# Nanobody replacements against the yeast phosphatase YCH1

A tyrosine on a strand, set among helix and loop residues that include several arginines, is the landmark of this site on YCH1, a CDC25-like phosphatase from Saccharomyces cerevisiae. The binder was a 120-residue nanobody (VHH). Every structure and binding outcome here came from a prediction model, and none was measured.

Target sequence: MDSYSITNVKYLDPTELHRWMQEGHTTTLREPFQVVDVRGSDYMGGHIKDGWHYAYSRLKQDPEYLRELKHRLLEKQADGRGALNVIFHCMLSQQRGPSAAMLLLRSLDTAELSRCRLWVLRGGFSRWQSVYGDDESVTAGYLPDLWR

Starting nanobody: EVQLVESGGGLVQPGGSLTLSCAASGSISNFIMMAWYRQAPGKKRELVAEIDWDDDKYYMDSVKGRFTISRDNAKNSVYLQMNSLRAEDTAVYYCAAYTFDYDLDVDSHWGQGTLVTVSS

The predicted pose of the binder on its target:
Amino acid sequence: MDSYSITNVKYLDPTELHRWMQEGHTTTLREPFQVVDVRGSDYMGGHIKDGWHYAYSRLKQDPEYLRELKHRLLEKQADGRGALNVIFHCMLSQQRGPSAAMLLLRSLDTAELSRCRLWVLRGGFSRWQSVYGDDESVTAGYLPDLWR
Amino acid sequence: EVQLVESGGGLVQPGGSLTLSCAASGSISNFIMMAWYRQAPGKKRELVAEIDWDDDKYYMDSVKGRFTISRDNAKNSVYLQMNSLRAEDTAVYYCAAYTFDYDLDVDSHWGQGTLVTVSS
């Protein structure tokens, strides 16, 4: 029961995600990771490189879309070592990001729970771009004028 | 600090209905999620229903179709409508609310509980 609690979702600082992207795996356990950007109409202006775009509003209202995300994540987990570290974010990571993490969490059965670790990127894309927006190795499609 | 106070518990016959209320001392619009939990004597606490900030709702399988969670932001309240009550629904029901604190962790707030007894 407590394994389905929102307290199982942790914040990840942008500097730590940047380190994972440079190393290709998480720092301590050397596990794979995947960024899932859940922004909707506010997606314009750049995104974290190699992130998947799954708008929260559609994840919420379309069970097939949530199942698609879940299936894709579990396939990626099976191709790597250890658990897959899934990092959700929206613009600020205060509402849609954590809620998307909970949608996924509640869709996982007991065996699937051990295959994933759920994170929310602290500060969302707003904080990410302020530090790493100009770094093309980790940020794609950046339009700095939209952030000034 | 926001405080949560549950009410509406009591003794009811099988097949009956109760509405539980959870009144907050302040605004509930800042909570990312509010939930009802229950704990029967000698059993682990279990999640009954959740409602998030965007009105997405979740129910445990045994209450689907019988219980409805709702909220009223103007009254700073969350409700659990319980219909077709069964003896196994007997428990202390707790209201919980959650925020994501900027500094790291989910903050949780809990009421003290309201007893529901389903008995003939």
């Amino acid at each position: 029961m407590d394994s389905y609690s929102i307290t199982n979702v942790k914040y990840l600082d942008p500097t730590e995600l940047h380190r994972w992207m440079q190393e290709g795996h998480t720092t301590t356990l050397r596990e794979p990771f995947q960024v899932v950007d859940v922004r909707g109409s506010d997606y314009m202006g750049g995104h974290i490189k190699d992130g998947w775009h799954y708008a929260y509003s559609r994840l919420k209202q379309d069970p097939e879309y949530l199942r698609e995300l879940k299936h894709r994540l579990l396939e990626k987990q099976a191709d790597g070592r250890g658990a897959l570290n899934v990092i959700f974010h929206c613009m600020l990571s205060q509402q849609r990001g954590p809620s998307a993490a909970m949608l996924l969490l509640r869709s996982l059965d007991t065996a699937e729970l051990s295959r994933c670790r759920l994170w929310v990127l602290r500060g969302g894309f707003s904080r990410w771009q302020s530090v790493y927006g100009d770094d093309e190795s980790v940020t794609a499609g950046y339009l700095p004028d939209l952030w000034r | 600090e926001v405080q949560l106070v549950e009410s509406g518990g009591g003794l009811v016959q099988p097949g009956g209905s109760l509405t539980l209320s959870c009144a907050a001392s302040g605004s509930i619009s800042n909570f990312i999620m509010m939930a009802w939990y229950r704990q029967a004597p000698g059993k682990k606490r279990e999640l009954v229903a959740e409602i998030d900030w965007d009105d997405d709702k979740y129910y445990m399988d045994s209450v689907k179709g019988r219980f409805t969670i709702s909220r009223d932001n103007a009254k700073n309240s969350v409700y659990l409508q319980m219909n077709s009550l069964r003896a196994e629904d007997t428990a202390v029901y707790y209201c919980a609310a959650y925020t994501f604190d900027y500094d790291l962790d989910v903050d949780s707030h809990w009421g003290q509980g309201t007893l529901v007894t389903v008995s003939s």

Numbering runs sequentially along each chain, without an antibody scheme. Each round was built on and compared with the reference, meaning the best design so far. The first reference was the starting nanobody, which could not be placed confidently on the target.

## Round 1: Asp54 to Ile

The short version for Asp54 to Ile: likely no change in binding. Trading this CDR2 carboxylate for a branched hydrocarbon left the nanobody without a reliable pose, so there were no contacts to compare. The starting design remained the reference.

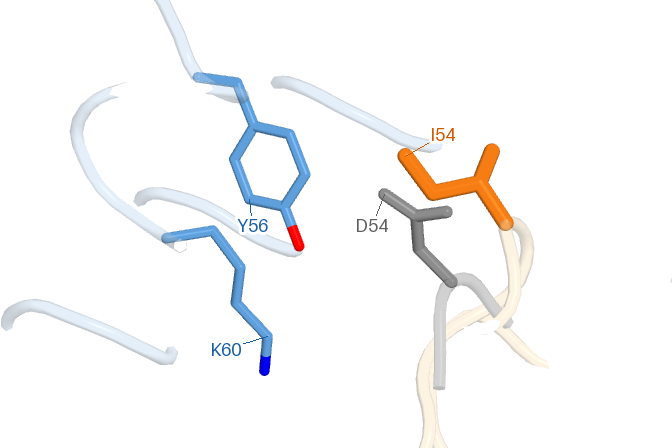
Asp54 to Ile near target Tyr56 and Lys60, with the old side chain gray, the new one orange and target residues blue. The close-ups each come from a single predicted structure, whose polar contacts are dashed; only those that persist from model to model count as bonds in the text.

## Round 2: Val106 to Leu

With Val106 changed to Leu, predicted binding was better. The nanobody now had a defined pose, in which this CDR3 leucine lay against target Ile6 and Thr7. Leucine reaches one carbon farther than valine, which may have let it meet that helical patch. This became the reference.

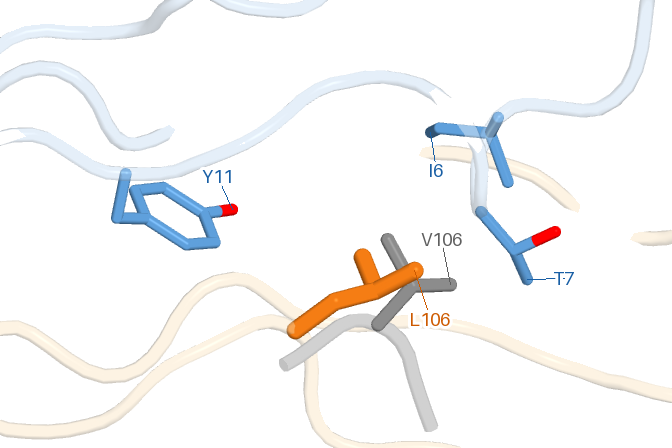
Val106 to Leu with target Ile6, Thr7 and Tyr11.

## Round 3: Tyr58 to His

The predicted binding verdict for Tyr58 to His was steady. Both rings at this CDR2 position rested against target Arg106, and histidine added a hydrogen bond to it. Elsewhere, binder Tyr37 lost its hydrogen bond to target Ser5 and some packing shifted, possibly offsetting the gain. The reference kept Tyr58.

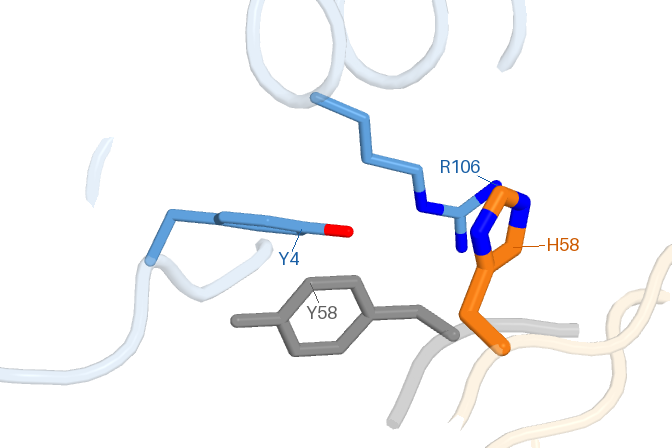
Tyr58 to His with target Tyr4 and Arg106.

## Round 4: Met33 to Trp, Asp55 to Tyr, Tyr98 to Trp, Phe100 to Ser

The computed outcome of Met33 to Trp, Asp55 to Tyr, Tyr98 to Trp and Phe100 to Ser was a less stable complex. Binder Met33 had touched target Met102, binder Tyr98 had covered target Ile6 and Thr7, and binder Phe100 had met target Ile6, Tyr11 and Pro98. Asp55 had no consistent partner.

The variant had no trustworthy pose and was dropped. Crowding by the tryptophans or loss of the phenyl ring could have been responsible, but neither was isolated.

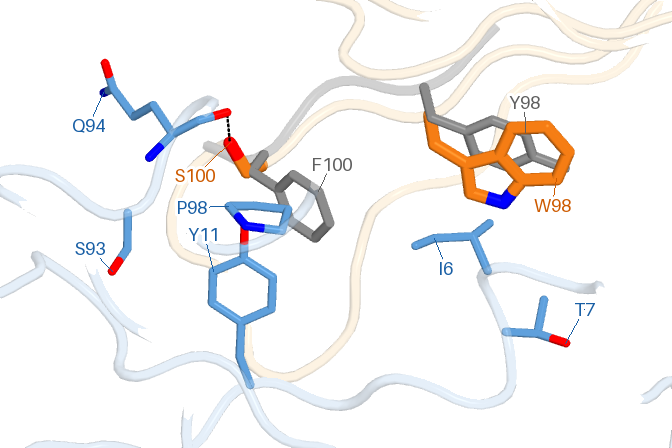
Phe100 to Ser and Tyr98 to Trp with target Ile6, Thr7, Tyr11 and Pro98.

## Round 5: Asp103 to Gln

What was modeled here was Asp103 to Gln, and it appeared to leave binding unaffected. The CDR3 aspartate had formed a salt bridge with target Arg127, which the neutral glutamine only grazed. Either that bridge was worth little, or new framework contacts, including a backbone hydrogen bond from binder Leu47 to target Asp2, compensated. Asp103 stayed.

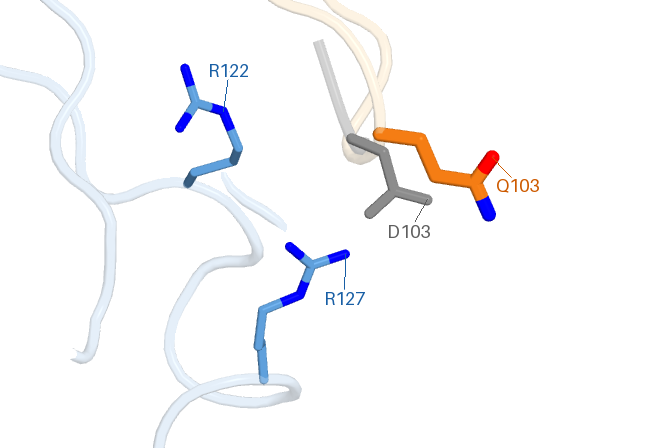
Asp103 to Gln with target Arg122 and Arg127.

## Round 6: Tyr102 to Ser

Under the Tyr102 to Ser variant, the predicted interaction was slightly favored. The CDR3 tyrosine had leaned on target Gly123 and Arg127, whereas serine just brushed target Gln94 and Gly123. Reduced contact does not readily explain the small gain. Ser102 joined Leu106 in the reference.

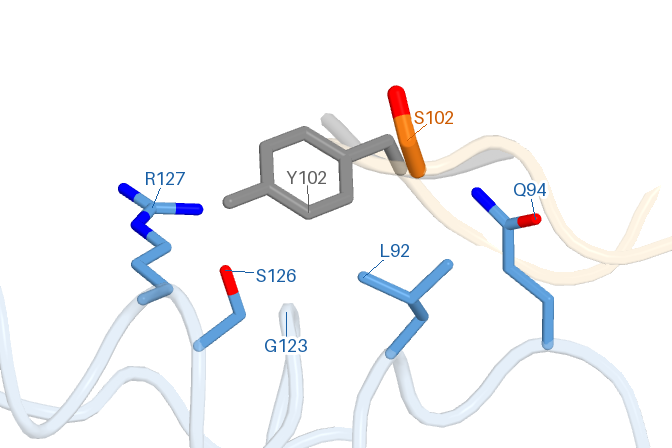
Tyr102 to Ser with target Gln94, Gly123 and Arg127.

## Round 7: Phe100 to Asn

In short, Phe100 to Asn gave worse predicted binding. The CDR3 ring had sat against target Tyr11 and Pro98, and with asparagine the pose became uncertain. A small polar amide was probably a poor match for those two ring surfaces. Phe100 was retained.

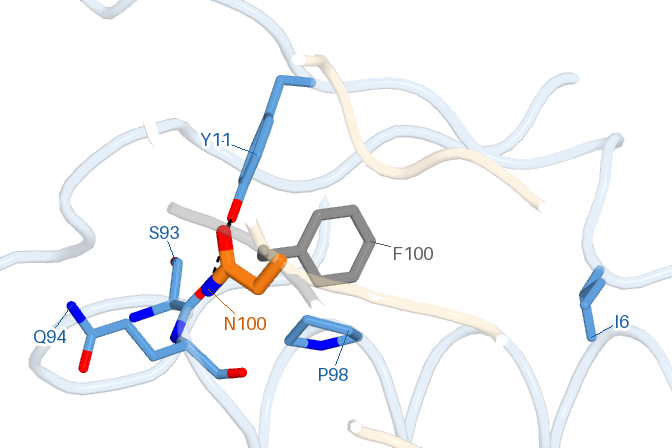
Phe100 to Asn with target Ile6, Tyr11, Gln94 and Pro98.

## Round 8: Trp53 to Ser, Asp56 to Tyr, Phe100 to Val, Asp101 to Gln

With Trp53 to Ser, Asp56 to Tyr, Phe100 to Val and Asp101 to Gln made together, binding was expected to be far poorer. In CDR2, Trp53 had nestled against target Tyr56, Gln95 and Arg96 and hydrogen bonded to Ser99, while binder Asp56 touched target Lys60. In CDR3, Phe100 had covered target Tyr11 and Pro98, and Asp101 had no regular contact.

No dependable pose remained, and the set was discarded. Removing both aromatic side chains is a plausible cause, though the blame cannot be divided.

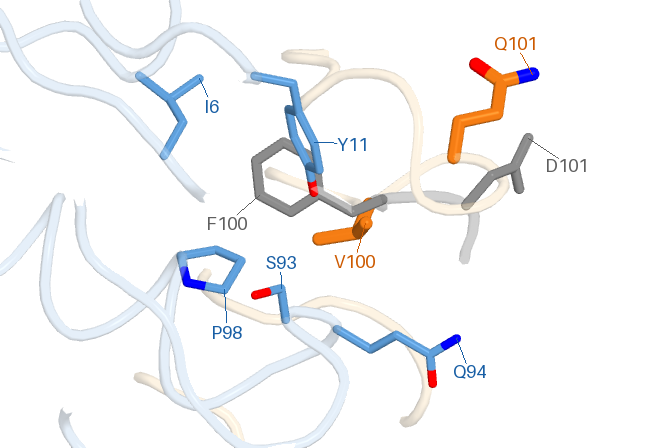
Phe100 to Val and Asp101 to Gln with target Tyr11, Gln94 and Pro98.

## Round 9: Tyr58 to His, with Ser102 present

The computed verdict for Tyr58 to His on this reference was worsened binding. Tyrosine had rested on target Arg106, but the histidine variant could not be placed reliably and was set aside. The same replacement had been neutral while the binder carried Tyr102, so its effect seemed to depend on context. The contacts do not show why.

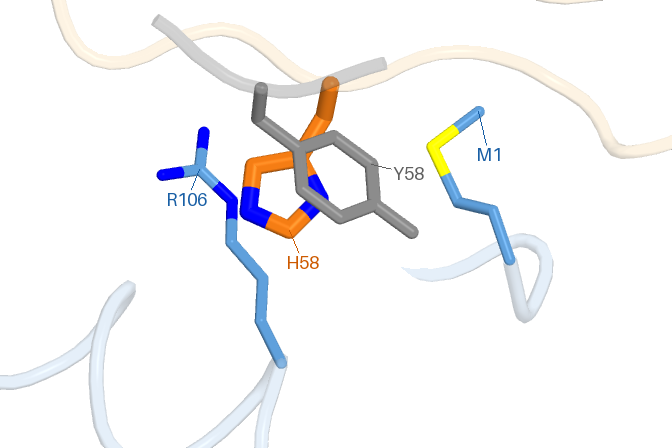
Tyr58 to His with target Met1 and Arg106.

## Round 10: Leu106 to Val

The outcome of Leu106 to Val was a predicted destabilization of the complex. Leucine had contacted target Ile6, Thr7 and Tyr11, with a backbone hydrogen bond to Tyr11. Restoring valine lost the defined pose, supporting the idea that the extra reach mattered. Leu106 stayed.

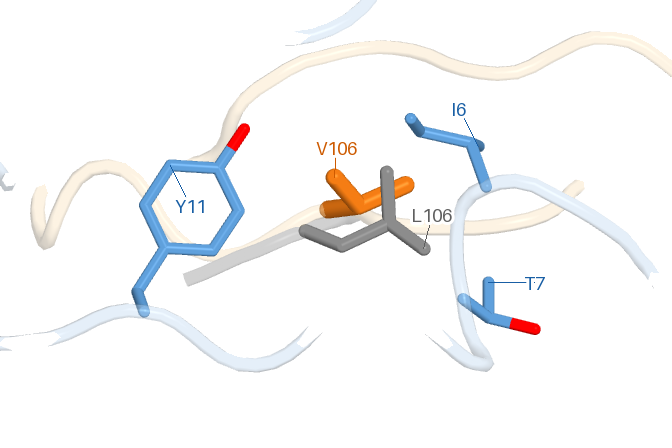
Leu106 to Val with target Ile6, Thr7 and Tyr11.

## Round 11: Trp53 to Met, Tyr58 to Asp, Tyr98 to Met, Leu104 to Gln

Modeled together, Trp53 to Met, Tyr58 to Asp, Tyr98 to Met and Leu104 to Gln appeared to impair binding severely. Binder Trp53 had engaged target Tyr56, Gln95, Arg96 and Ser99. Binder Tyr58 had met target Arg106, and binder Tyr98 target Ile6 and Thr7, while Leu104 only skimmed target Tyr11 and Arg122.

The variant lacked a credible pose and was rejected. Losing three aromatic side chains probably removed too much packing surface, but no single replacement was shown to be the cause.

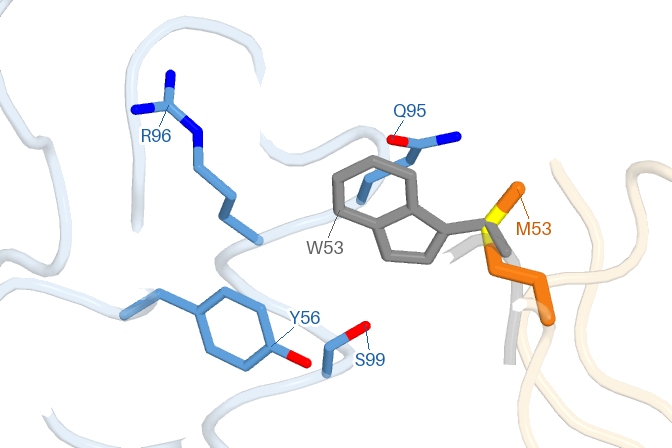
Trp53 to Met with target Tyr56, Gln95, Arg96 and Ser99.

## Round 12: Asp52 to Phe, Tyr58 to His, Phe100 to Ile, Ser102 to Glu

Under the variant combining Asp52 to Phe, Tyr58 to His, Phe100 to Ile and Ser102 to Glu, the predicted interaction was strongly favored. In CDR2, Asp52 had hardly reached target Tyr56 and Ser99, whereas phenylalanine packed against target Ser99, Met102 and Arg106. Methionine and arginine are both common partners for an aromatic face. Binder His58 kept the contact with target Arg106 and added a hydrogen bond.

In CDR3, Ile100 met target Tyr11 and Gln94, where phenylalanine had met Tyr11 and Pro98. Binder Glu102 gave up serine's faint contacts and found no lasting partner. In CDR1, Ser29, Asn30 and Phe31 gained backbone hydrogen bonds to target Gln95, which binder Ile32 stopped touching.

Phe52 is a tempting explanation, but the credit belongs to the set. All four replacements entered the reference.

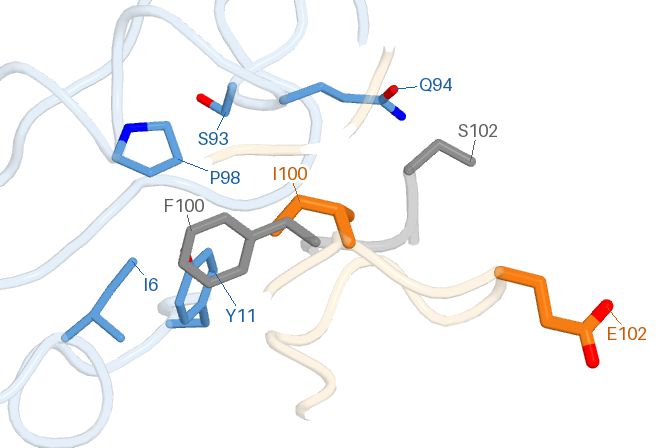
Phe100 to Ile and Ser102 to Glu with target Tyr11, Gln94 and Pro98.

## Round 13: Asp105 to Trp

The short version for Asp105 to Trp: far worse predicted binding. The CDR3 aspartate had made a salt bridge with target Arg122, and with tryptophan no convincing pose emerged. The bulky indole may not have fitted beside binder Leu106. The reference was unchanged.

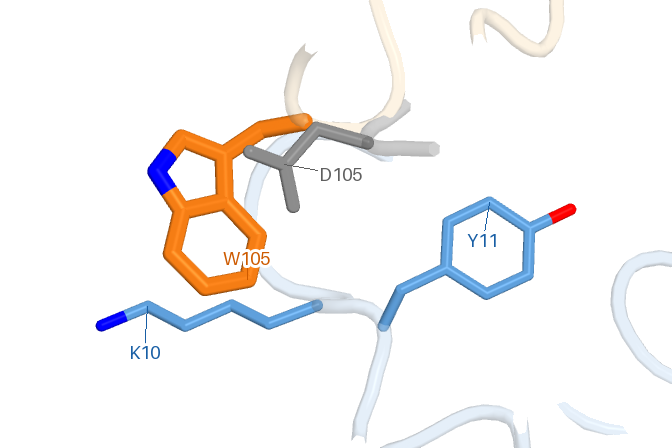
Asp105 to Trp near target Lys10 and Tyr11, with the old binder laid onto the new pose.

## Round 14: Asp105 to Thr

With Asp105 changed to Thr, binding was expected to be comparable. Threonine exchanged the salt bridge with target Arg122 for packing against target Tyr11. Backbone hydrogen bonds from binder Asn30 to target Gln95 and binder Leu104 to target Arg122 also disappeared. Since the charge seemed dispensable, size was the likelier problem with tryptophan. Asp105 was kept.

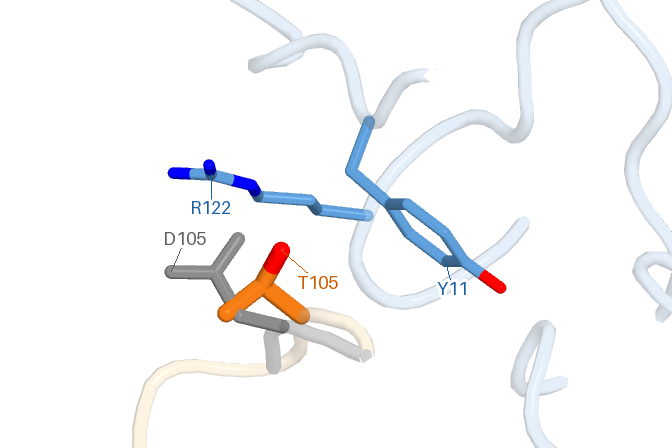
Asp105 to Thr with target Tyr11 and Arg122.

## Round 15: Ile100 to His

The modeled verdict for Ile100 to His was greatly worsened binding. Histidine preserved the packing against target Tyr11 and Gln94 and added hydrogen bonds to Tyr11 and the Gln94 backbone. However, binder Ser29 and Asn30 lost their bonds to target Gln95, binder Trp53 left target Tyr56, and binder Glu46 approached the like-charged target Asp2.

As with asparagine earlier, a polar group seemed ill suited here, perhaps because shedding its water cost more than the new bonds repaid. Ile100 stayed.

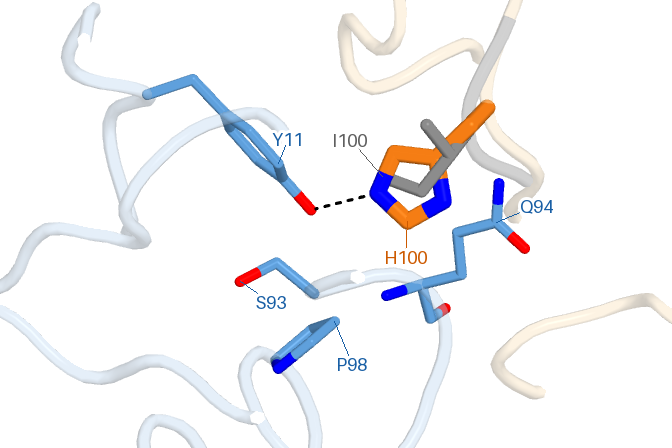
Ile100 to His with target Tyr11, Ser93, Gln94 and Pro98.

## Round 16: Ile32 to Thr

The predicted outcome of Ile32 to Thr was a less stable complex. This CDR1 isoleucine had spanned target Ile6 and Pro98. Threonine kept Pro98 and hydrogen bonded to the target Gln94 backbone but lost Ile6, while binder Leu106 lost touch with target Thr7. The polar bond apparently did not make up for the nonpolar packing, and Ile32 was retained.

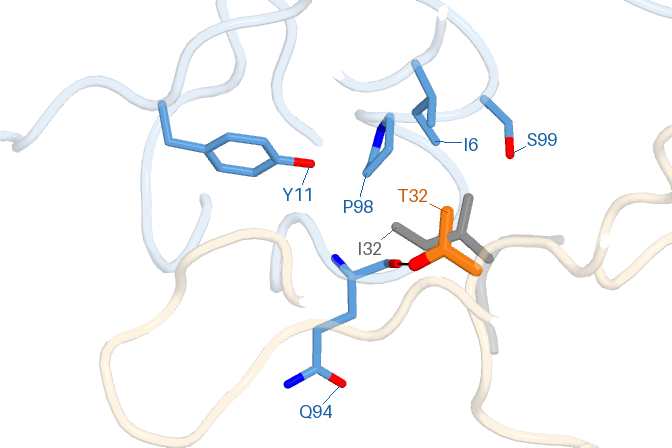
Ile32 to Thr with target Ile6, Gln94 and Pro98.

## Round 17: Met33 to Asn

What was modeled next was Met33 to Asn, and it appeared to impair binding greatly. The CDR1 methionine had lain against target Ile6, which the shorter, polar asparagine scarcely reached. New contacts elsewhere, including a salt bridge from binder Asp56 to target Arg106, did not rescue it, suggesting that covering Ile6 mattered more. Met33 stayed.

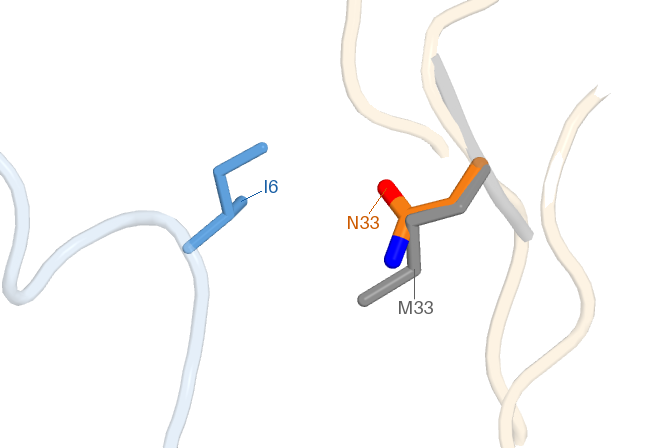
Met33 to Asn with target Ile6.

## Round 18: Trp53 to Thr

Under the Trp53 to Thr variant, the computed interaction was strongly disfavored. The indole had offered a broad face to target Tyr56, Gln95 and Arg96, along with a hydrogen bond to Ser99. Threonine was presumably too small to span them, and the pose became unreliable. This isolated a position previously changed only in groups, and Trp53 was kept.

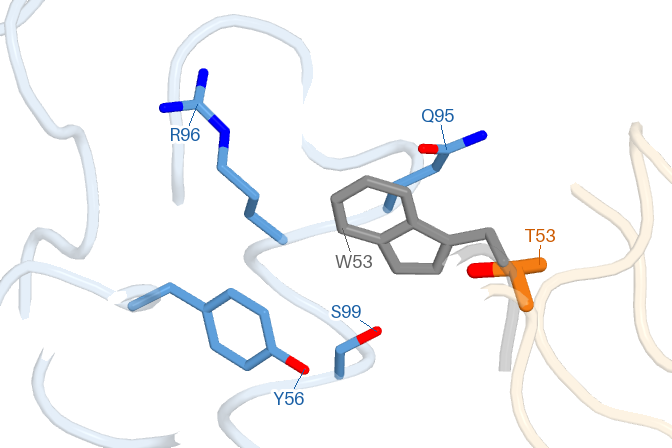
Trp53 to Thr with target Tyr56, Gln95, Arg96 and Ser99.

## Round 19: Ile32 to Gln

In short, Ile32 to Gln gave far worse predicted binding. Glutamine still touched target Ile6 and Pro98, and added hydrogen bonds to target Ser99 and the Gln95 backbone. Yet binder Ser29, Asn30 and Phe31 all lost their backbone bonds to Gln95. As with threonine, a polar side chain seemed to gain local bonds at the expense of the wider fit, and it was not adopted.

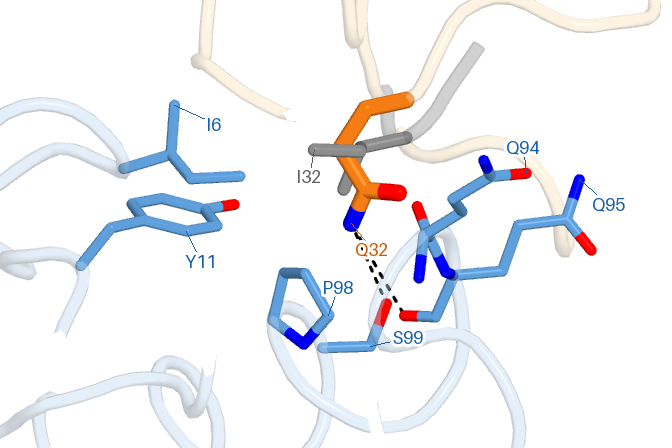
Ile32 to Gln with target Ile6, Gln95, Pro98 and Ser99.

## The final design and what YCH1 wants

The best design came from round 12, with predicted binding far better than the start and a confidently modeled interface. Its net replacements were Asp52 to Phe, Tyr58 to His, Phe100 to Ile, Tyr102 to Glu and Val106 to Leu.

Final nanobody: EVQLVESGGGLVQPGGSLTLSCAASGSISNFIMMAWYRQAPGKKRELVAEIFWDDDKHYMDSVKGRFTISRDNAKNSVYLQMNSLRAEDTAVYYCAAYTIDEDLDLDSHWGQGTLVTVSS

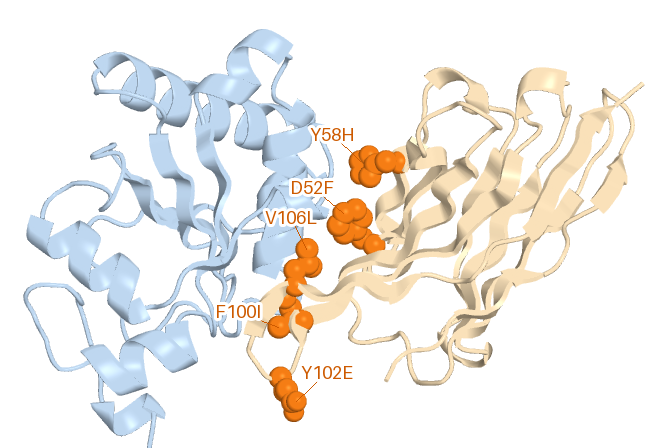
The whole final complex, with the target pale blue, the binder pale orange and side chains that differ from the start as orange spheres.

The predictions favored nonpolar cover over target Ile6, Thr7, Tyr11 and Pro98, supplied by binder Ile32, Met33, Ile100 and Leu106. They also favored a large aromatic, Trp53, against target Tyr56, Gln95 and Arg96. Binder Phe52 and His58 beside target Arg106, and the CDR1 backbone bonds to target Gln95, belonged to the best arrangement, although they arrived together.

Salt bridges from binder positions 103 and 105 looked negotiable, and position 102 needed no large ring. The models argued against polar side chains at binder positions 32, 33 and 100, smaller ones at 53 and 106, and tryptophan's bulk at 105. At positions 32 and 100, they preferred a nonpolar fit even when the alternative added hydrogen bonds.